The target is a RelE/ParE family toxin from a type II toxin-antitoxin system of Sphingomonas, possibly a single domain of it: MTGVKIRAAARQDISDIWRYTAQTWGVAQADTYVLAIDDAIMRLARRPQSAPRCDWIRTGYRRMKAGAHYVFARVEGDRVVIIRVLHERMNLPEHLDDEDPDPSG

The starting design was an antibody Fv: VH: QVQLQESGPGLVAPSQSLSITCTVSGFSLTSNNVNWVRQPPGKGLEWLGMIQDGGKTHYNSALKSRLSISKDNSKSQVFLKMNSLHTDDTARYYCARMTPFSLAYWGQGTTLTVSS VL: DIVLTQSPASLSASVGETVTITCRASGNVGVFLAWYQQKQGKSPQLLVYYADNLEDGVPSRFSGSGSGTQYSLKINSLQPDDFGSYYCQHGKKPPITFGGGTKLEIK

The predicted pose of the binder on its target:
């Protein structure tokens, strides 16, 4: 299994998804939904070169669906870097960025 | 097996109160949300409200002054109370378990008739 | 509150035909749209969740599509068992609402 780095922006995305879901639907639904996101990350990490490409959105990116969101990643050396977790209806090119604005989270 | 079963009084006079119990099995009320939905004869589905795993409630905006949802986690029961009944409240009342964002498991429903 | 408007309210069709039912939302519900089938005298049954995902056991002749505020349920090659009522439902946030329903009758 390839190593995984979750960028600060992606950690914030997951936290925001959890908080919104918990406030709206309860902790149990939020936990279940974030577990689906974690599962998508692990599927990406297991076979990163087989993950669906999305070069038309951003060159070199791959994505994995998790509920109503996509996990966006790129392969960086011997690891997979999780860039963002974005709602599938967002204007994706405007929300993707290769730089990690805050590696501490 | 996930199961939900409603039980209620069947017939109630106007101006009185309704109390319906949803007894659940195959899942825990401490980790699942339960919803109430009703359907008047020959009409569509109307969401009444829900109780979340932690006990927070949400109600149909038009009915919330008359509705109360509560539960007993240890007895696996969810309760619907509706005050000041009208004949328009005649309907089949369902409880349903919410899986994220949708209602995958429904009880059979119980019929309430509000008539003098 | 988000209002869901279904059309048509009723529809007559023959076995073997293809039908489409629409659901319009008064506000953006994203992918959080579900479809239910209800046969007379029975509880509703989930057909489609997340706008276009089939619930386990639902025949592939059913399909959901749409996003945002415009959604459709399509039933290819109608079977006798498909006649009944159909409802859309949003799950974006409470209060949850249902569409007014579409009654699908045999011609």
């Amino acid at each position: 299994m390839t190593g995984v780095k979750i960028r600060a922006a992606a950690r914030q995305d997951i936290s925001d998804i959890w908080r919104y879901t918990a406030q709206t639907w309860g902790v149990a639904q939020a936990d279940t939904y974030v577990l689906a996101i974690d599962d998508a990350i692990m599927r990406l990490a297991r076979r990163p070169q087989s993950a669906p490409r999305c070069d038309w959105i951003r060159t070199g990116y791959r994505r994995m669906k998790a509920g109503a969101h996509y996990v966006f990643a790129r392969v960086e050396g011997d690891r997979v870097v999780i860039i963002r977790v974005l709602h599938e209806r967002m204007n994706l090119p405007e929300h993707l960025d290769d730089e990690d604005p805050d590696p501490s989270g | 097996q996930v199961q939900l079963q409603e039980s209620g009084p069947g017939l109630v006079a106007p101006s009185q109160s309704l109390s319906i119990t949803c007894t659940v099995s195959g899942f825990s009320l401490t980790s699942n949300n339960v919803n109430w939905v009703r359907q008047p004869p020959g009409k569509g589905l109307e969401w009444l409200g829900m109780i979340q795993d932690g006990g927070k409630t949400h109600y149909n905006s038009a009915l919330k002054s008359r509705l109360s949802i509560s539960k007993d986690n240890s007895k696996s029961q969810v309760f619907l109370k509706m005050n000041s009944l009208h004949t328009d409240d005649t309907a089949r009342y369902y409880c349903a378990r919410m899986t994220p964002f949708s209602l995958a498991y429904w009880g059979q429903g119980t019929t309430l008739t509000v008539s003098s | 509150d988000i209002v869901l408007t279904q059309s048509p309210a009723s529809l007559s069709a023959s076995v073997g035909e293809t039908v489409t039912i629409t659901c319009r939302a008064s506000g953006n519900v994203g992918v959080f749209l579900a479809w239910y089938q209800q046969k007379q005298g029975k509880s509703p049954q989930l057909l489609v969740y997340y706008a276009d995902n089939l619930e386990d056991g639902v025949p592939s002749r059913f399909s959901g599509s749409g996003s945002g505020t415009q959604y459709s349920l399509k039933i290819n090659s109608l079977q006798p068992d498909d006649f009944g009522s159909y409802y859309c439902q949003h799950g974006k946030k409470p209060p949850i609402t249902f569409g007014g329903g579409t009654k699908l009758e045999i011609k």

The site took in two helical stretches, Y20 to W25 and V27 to Y33, joined at G26. Beside them lay the segment from K65 to H69 and a loop carrying H87, E88 and R89. Target residues have no prefix here, while H: and L: mark the antibody's heavy and light chains, each numbered sequentially. All structures were predicted, and every binding outcome was computed from them rather than measured.

In the starting model, H:M50, H:Q52, H:M98, H:F101, L:P94 and L:I96 surrounded W25. H:N33, H:Q52, H:D53 and L:K92 made hydrogen bonds involving the target's backbone or their own, and L:V31, L:F32 and L:Y50 rested against G67 and A68.

## Mutant 1: CDR-H3 and CDR-L3

H:M98E/H:P100T/L:I96D was predicted to bind more weakly than the starting design. H:M98 had lain against W25 and Q29, H:P100 against T32, and L:I96 against W25. The mutant could not be placed reliably, so its contacts are unknown. Burying carboxylates beside an indole would be costly, although no single mutation can be blamed.

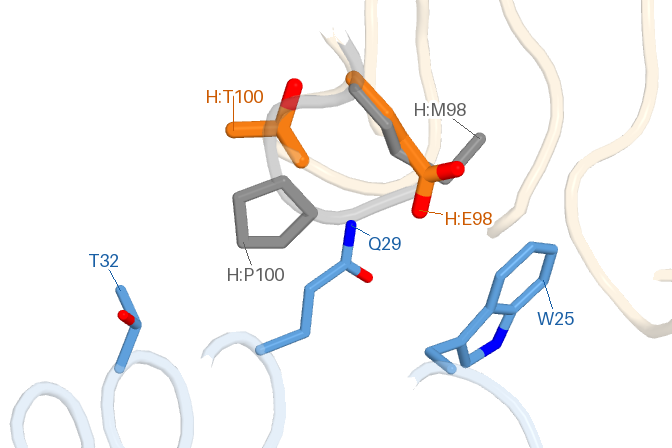
H:M98E and H:P100T laid onto the earlier pose near W25, Q29 and T32, with old side chains gray, new ones orange and target residues blue. These views use one predicted model apiece and draw its polar contacts as dashes; the text counts only contacts that most of the models share.

## Mutant 2: CDR-H1 and CDR-L1

With H:S31A/H:N33F/L:G30S, computed binding went down. H:S31 had only grazed A28, and L:G30 had grazed H87, but H:N33 had hydrogen-bonded to the W25 backbone. A phenylalanine side chain cannot make that bond, which may explain the loss, though the mutant gave no dependable pose to check.

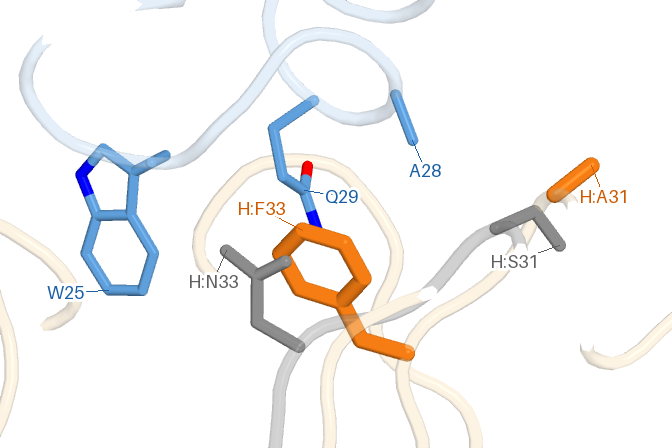
H:N33F and H:S31A with target W25, A28 and Q29.

## Mutant 3: CDR-H3 and CDR-L3

H:M98I/L:P94I came out behind in the prediction. Both original residues had touched W25, and the new binding mode was uncertain. Since both replacements were hydrophobic, shape may matter here: isoleucine has neither methionine's flexible reach nor proline's hold on the backbone.

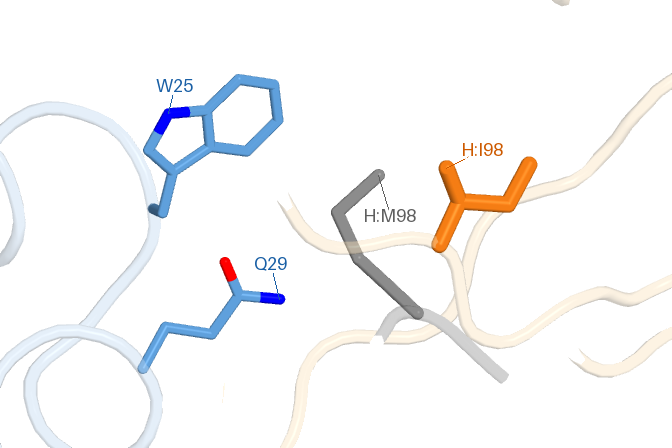
H:M98I laid onto the earlier pose, with target W25 and Q29.

## Mutant 4: CDR-L3

L:K93T was expected to be a weaker binder. The lysine had made only glancing contact with T24 and W25, yet replacing it left the complex without a trustworthy pose. Such light contacts do not explain the result.

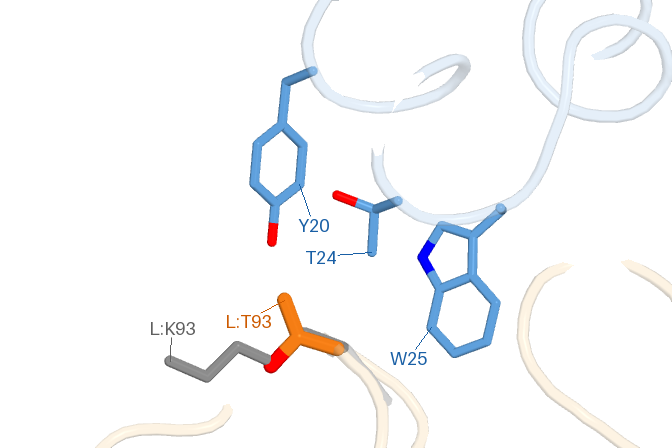
L:K93T laid onto the earlier pose, with target Y20, T24 and W25.

## Mutant 5: CDR-L3

The modelled interaction also got weaker with L:K93I, and the placement was again unreliable. Threonine and isoleucine both lack lysine's charge and both branch at the beta carbon, so either feature might have disturbed this loop. The starting design remained the best design so far.

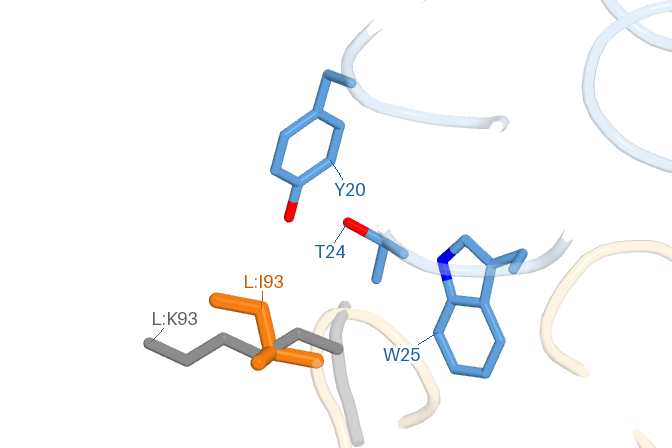
L:K93I laid onto the earlier pose, with target Y20, T24 and W25.

## Mutant 6: CDR-H3, CDR-L1 and CDR-L2

H:P100E/L:G30E/L:N53T was predicted to bind more tightly and became the best design so far. Where glycine had hardly reached H87, L:E30 lay against it and formed hydrogen bonds, including through backbone. H:E100 only brushed Q29 and T32, and L:T53 lost the asparagine's faint contact with K65. Elsewhere, H:Q52 gained a bond to the G26 backbone, while the backbone bond between L:K92 and W25 disappeared.

A carboxylate is a good partner for a histidine ring, which makes L:E30 a plausible source of the gain, but it was not tested alone. All three mutations were carried forward.

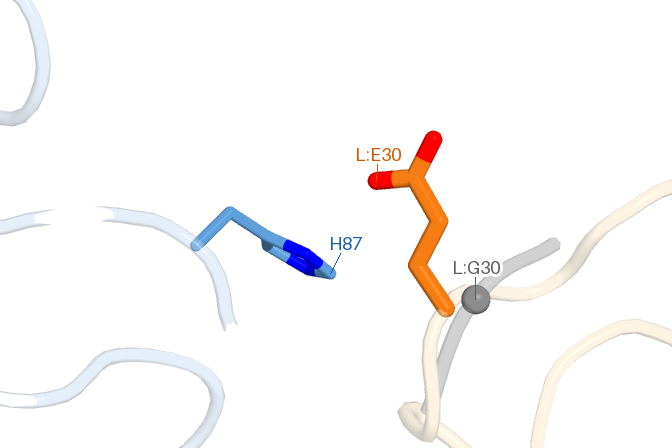
L:G30E with target H87.

## Mutant 7: CDR-L1 and CDR-L3

Computed binding fell with L:E30D/L:K92D. The shorter L:D30 still touched H87 but no longer hydrogen-bonded to it, forming a salt bridge with R89 instead. L:D92 lost the lysine's light contact with Y20, and H:Q52 lost its bond to G26. The new salt bridge apparently did not make up for these losses, perhaps because exposed ion pairs compete with water.

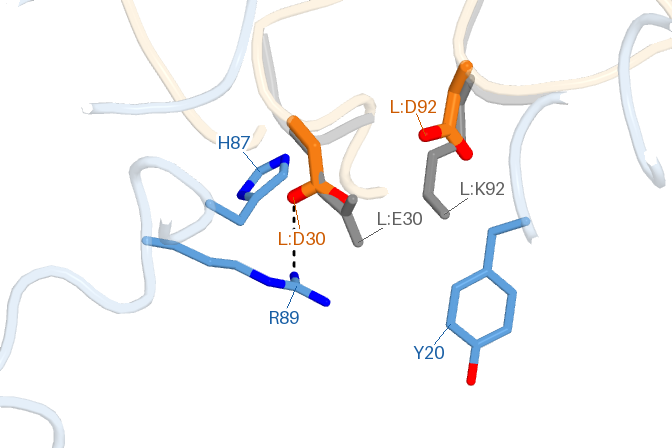
L:E30D and L:K92D with target Y20, H87 and R89.

## Mutant 8: CDR-L3

L:K92Y came out ahead in the prediction and was kept. Like the lysine, the tyrosine only skimmed Y20 and W25. Meanwhile L:E30 lost a hydrogen bond to H87, and L:V31 lost contact with E88. An uncharged ring may suit this aromatic neighbourhood, but the contacts do not account for the gain.

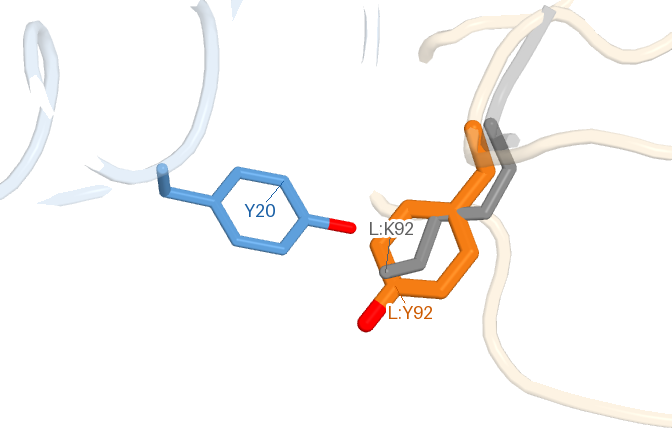
L:K92Y with target Y20.

## Mutant 9: CDR-H2 and CDR-L1

The modelled interaction got stronger with H:G54S/L:V31G, and both mutations joined the best design so far. Neither glycine nor serine at H:54 engaged the target consistently, and L:G31 kept just a trace of the valine's contact with A68. The gains were next door, where L:E30 recovered its hydrogen bond to H87 and L:F32 reached Y33. Removing the valine may have let CDR-L1 settle closer, though the serine could also have contributed.

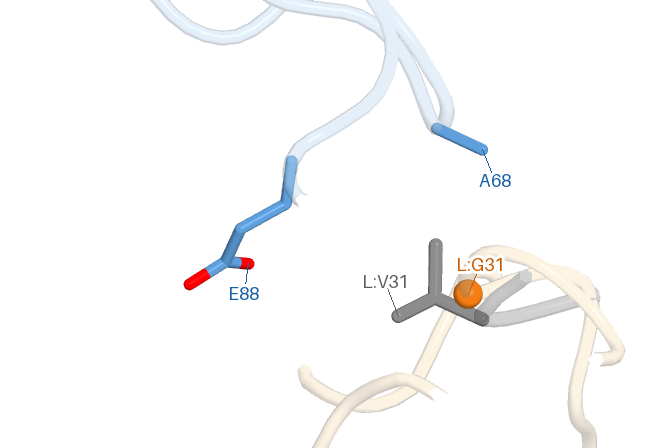
L:V31G with target A68 and E88.

## Mutant 10: CDR-H3 and CDR-L1

H:F101Y/L:E30F was expected to be a much weaker binder. H:Y101 kept the phenylalanine's contacts with T21, W25 and Y33 and added Q29, while L:F30 lay against H87 without hydrogen bonding. L:D52 gained contact with K65, and H:D53 no longer rested on A28. The cost could have come from the lost bond, from forcing a hydroxyl into a snug pocket, or from both.

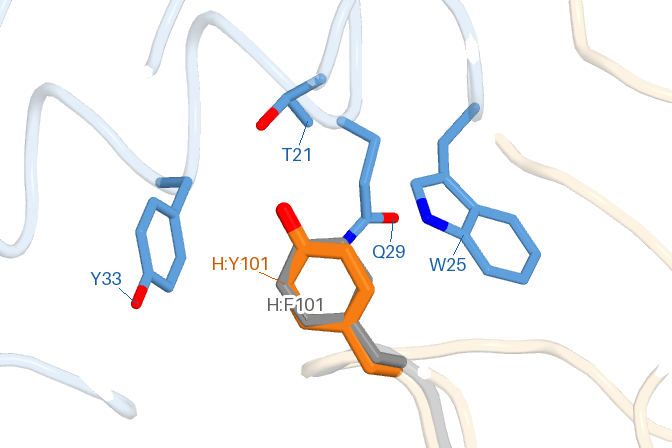
H:F101Y with target T21, W25, Q29 and Y33.

## Mutant 11: CDR-H2

H:Q52E lowered computed binding. The glutamate stayed against W25 but lost the glutamine's hydrogen bonds to the T24 and G26 backbone. Bonds from H:K56 to the Q23 backbone, H:H58 to the T24 backbone and L:E30 to H87 went too. Carbonyl oxygens exposed at the end of a helix need donors, so exchanging an amide for a similarly sized carboxylate probably unsettled the whole network.

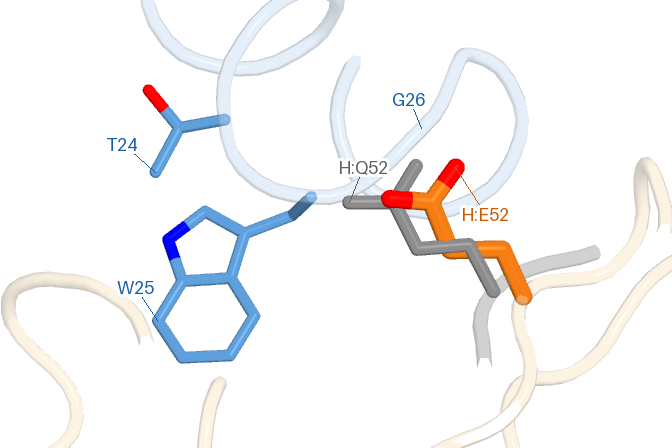
H:Q52E with target T24, W25 and G26.

## Mutant 12: CDR-H2, CDR-H3 and CDR-L1

H:K56S/H:F101T/L:G31I fell far behind in the prediction and yielded no credible pose. Serine is probably too short to replace the lysine's bond to the Q23 backbone, and threonine cannot fill the phenylalanine's space among T21, W25 and Y33. Isoleucine also put bulk back beside A68. Any of these could have contributed.

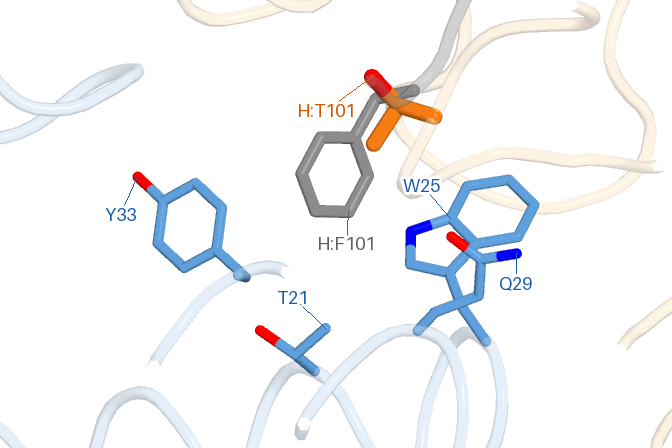
H:F101T with target T21, W25, Q29 and Y33.

## Mutant 13: CDR-H3

On its own, H:F101W was predicted to bind much more weakly. The tryptophan retained T21, W25 and Y33 and also reached Q29, but L:F32 lost its contact with Y33. As with tyrosine, a larger ring touched more of the target without a predicted benefit, suggesting that phenylalanine already filled the available space.

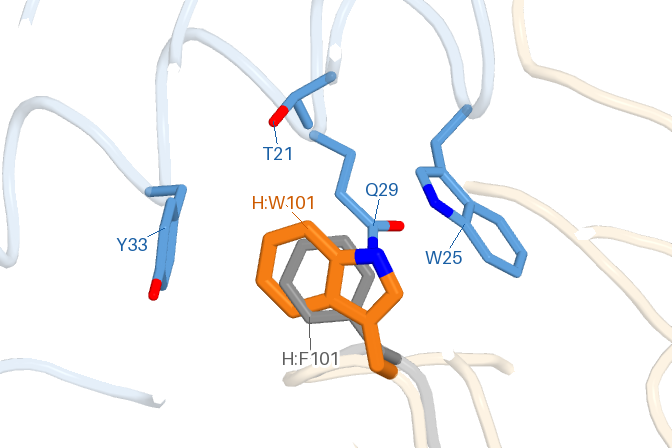
H:F101W with target T21, W25, Q29 and Y33.

## Mutant 14: CDR-L3

Computed binding dropped sharply with L:G91N. Both residues made only marginal contact with W25 and no other contacts changed, so the interface offers no direct explanation. The loop may need glycine's backbone freedom, or there may be no room for a side chain.

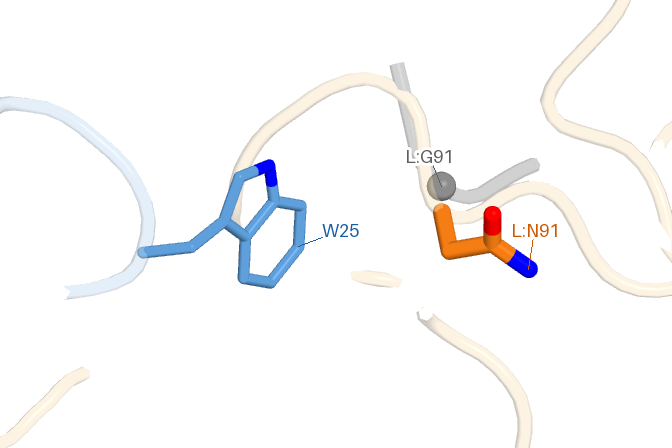
L:G91N with target W25.

## Mutant 15: CDR-H3 and CDR-L1

The modelled interaction became far weaker with H:E100I/L:G31V/L:F32Y. H:I100 sat against T32, both it and H:M98 gained backbone hydrogen bonds with Q29, and L:V31 restored fuller contact with A68. However, L:Y32 kept A68 but lost Y33, H:K56 and H:H58 lost their bonds to Q23 and T24, and L:P94 parted from T24. This pattern suggests that the Fv shifted toward Q29 at the expense of its hold on the helix end.

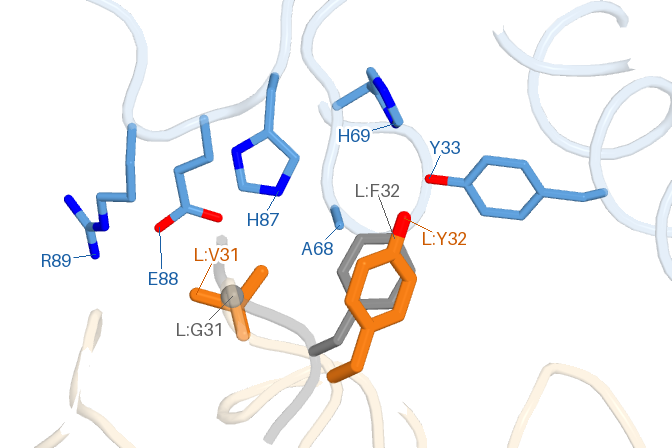
L:F32Y and L:G31V with target Y33, A68, H69, H87, E88 and R89.

## Mutant 16: CDR-H2, CDR-H3 and CDR-L2

H:D53P/H:F101N/L:D52G was expected to be a far weaker binder, and its position on the target was unresolved. The mutations removed the aspartate bonded to the A28 backbone, the ring seated among T21, W25 and Y33, and the carboxylate paired with K65. Their separate costs are unknown.

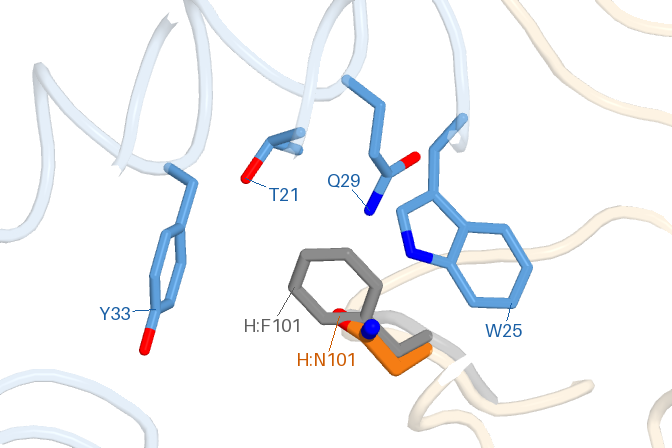
H:F101N laid onto the earlier pose, with target T21, W25, Q29 and Y33.

## The final design

Mutant 9 was the best overall, carrying H:G54S/H:P100E/L:G30E/L:V31G/L:N53T/L:K92Y. It was predicted to bind much more tightly than the starting design, with a confidently modelled interface.

Its sequence was: VH: QVQLQESGPGLVAPSQSLSITCTVSGFSLTSNNVNWVRQPPGKGLEWLGMIQDSGKTHYNSALKSRLSISKDNSKSQVFLKMNSLHTDDTARYYCARMTEFSLAYWGQGTTLTVSS VL: DIVLTQSPASLSASVGETVTITCRASGNVEGFLAWYQQKQGKSPQLLVYYADTLEDGVPSRFSGSGSGTQYSLKINSLQPDDFGSYYCQHGYKPPITFGGGTKLEIK

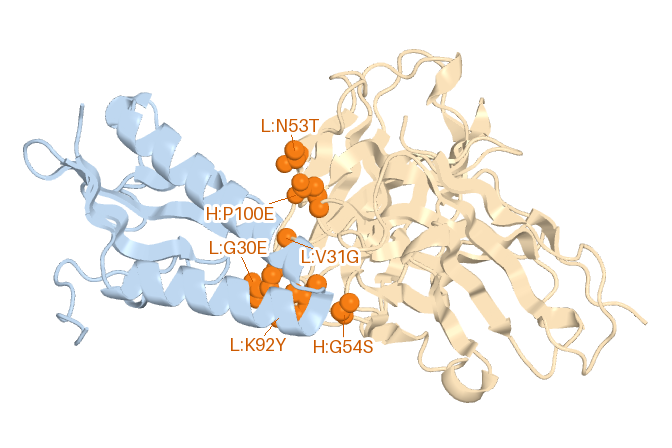
The final complex, with the target pale blue, the binder pale orange and side chains that differ from the start shown as orange spheres.

## What this target wants

The predictions favored a close-fitting, largely hydrophobic enclosure for W25, built from H:M50, H:M98, H:F101, L:P94 and L:I96. At H:101 they favored phenylalanine, since every mutant with a larger or smaller residue fared far worse, although only tryptophan was tested alone.

Around that core, they favored polar partners for the target's backbone: H:N33 for W25, H:Q52 for T24 and G26, H:K56 for Q23, H:H58 for T24 and H:D53 for A28. The clearest preference was for an amide over an acid at H:52.

On the light chain, the favored arrangement had glutamate at L:30 reaching H87, glycine at L:31, L:F32 and L:Y50 against Y33, and L:D52 paired with K65. Tyrosine was preferred to lysine at L:92, where the final model showed a backbone hydrogen bond with Y20.

The predictions argued against acids beside W25, extra bulk at H:101 or L:91, and beta-branched replacements for L:K93. They also gave no reward for new contacts with Q29 or R89 when established ones were lost.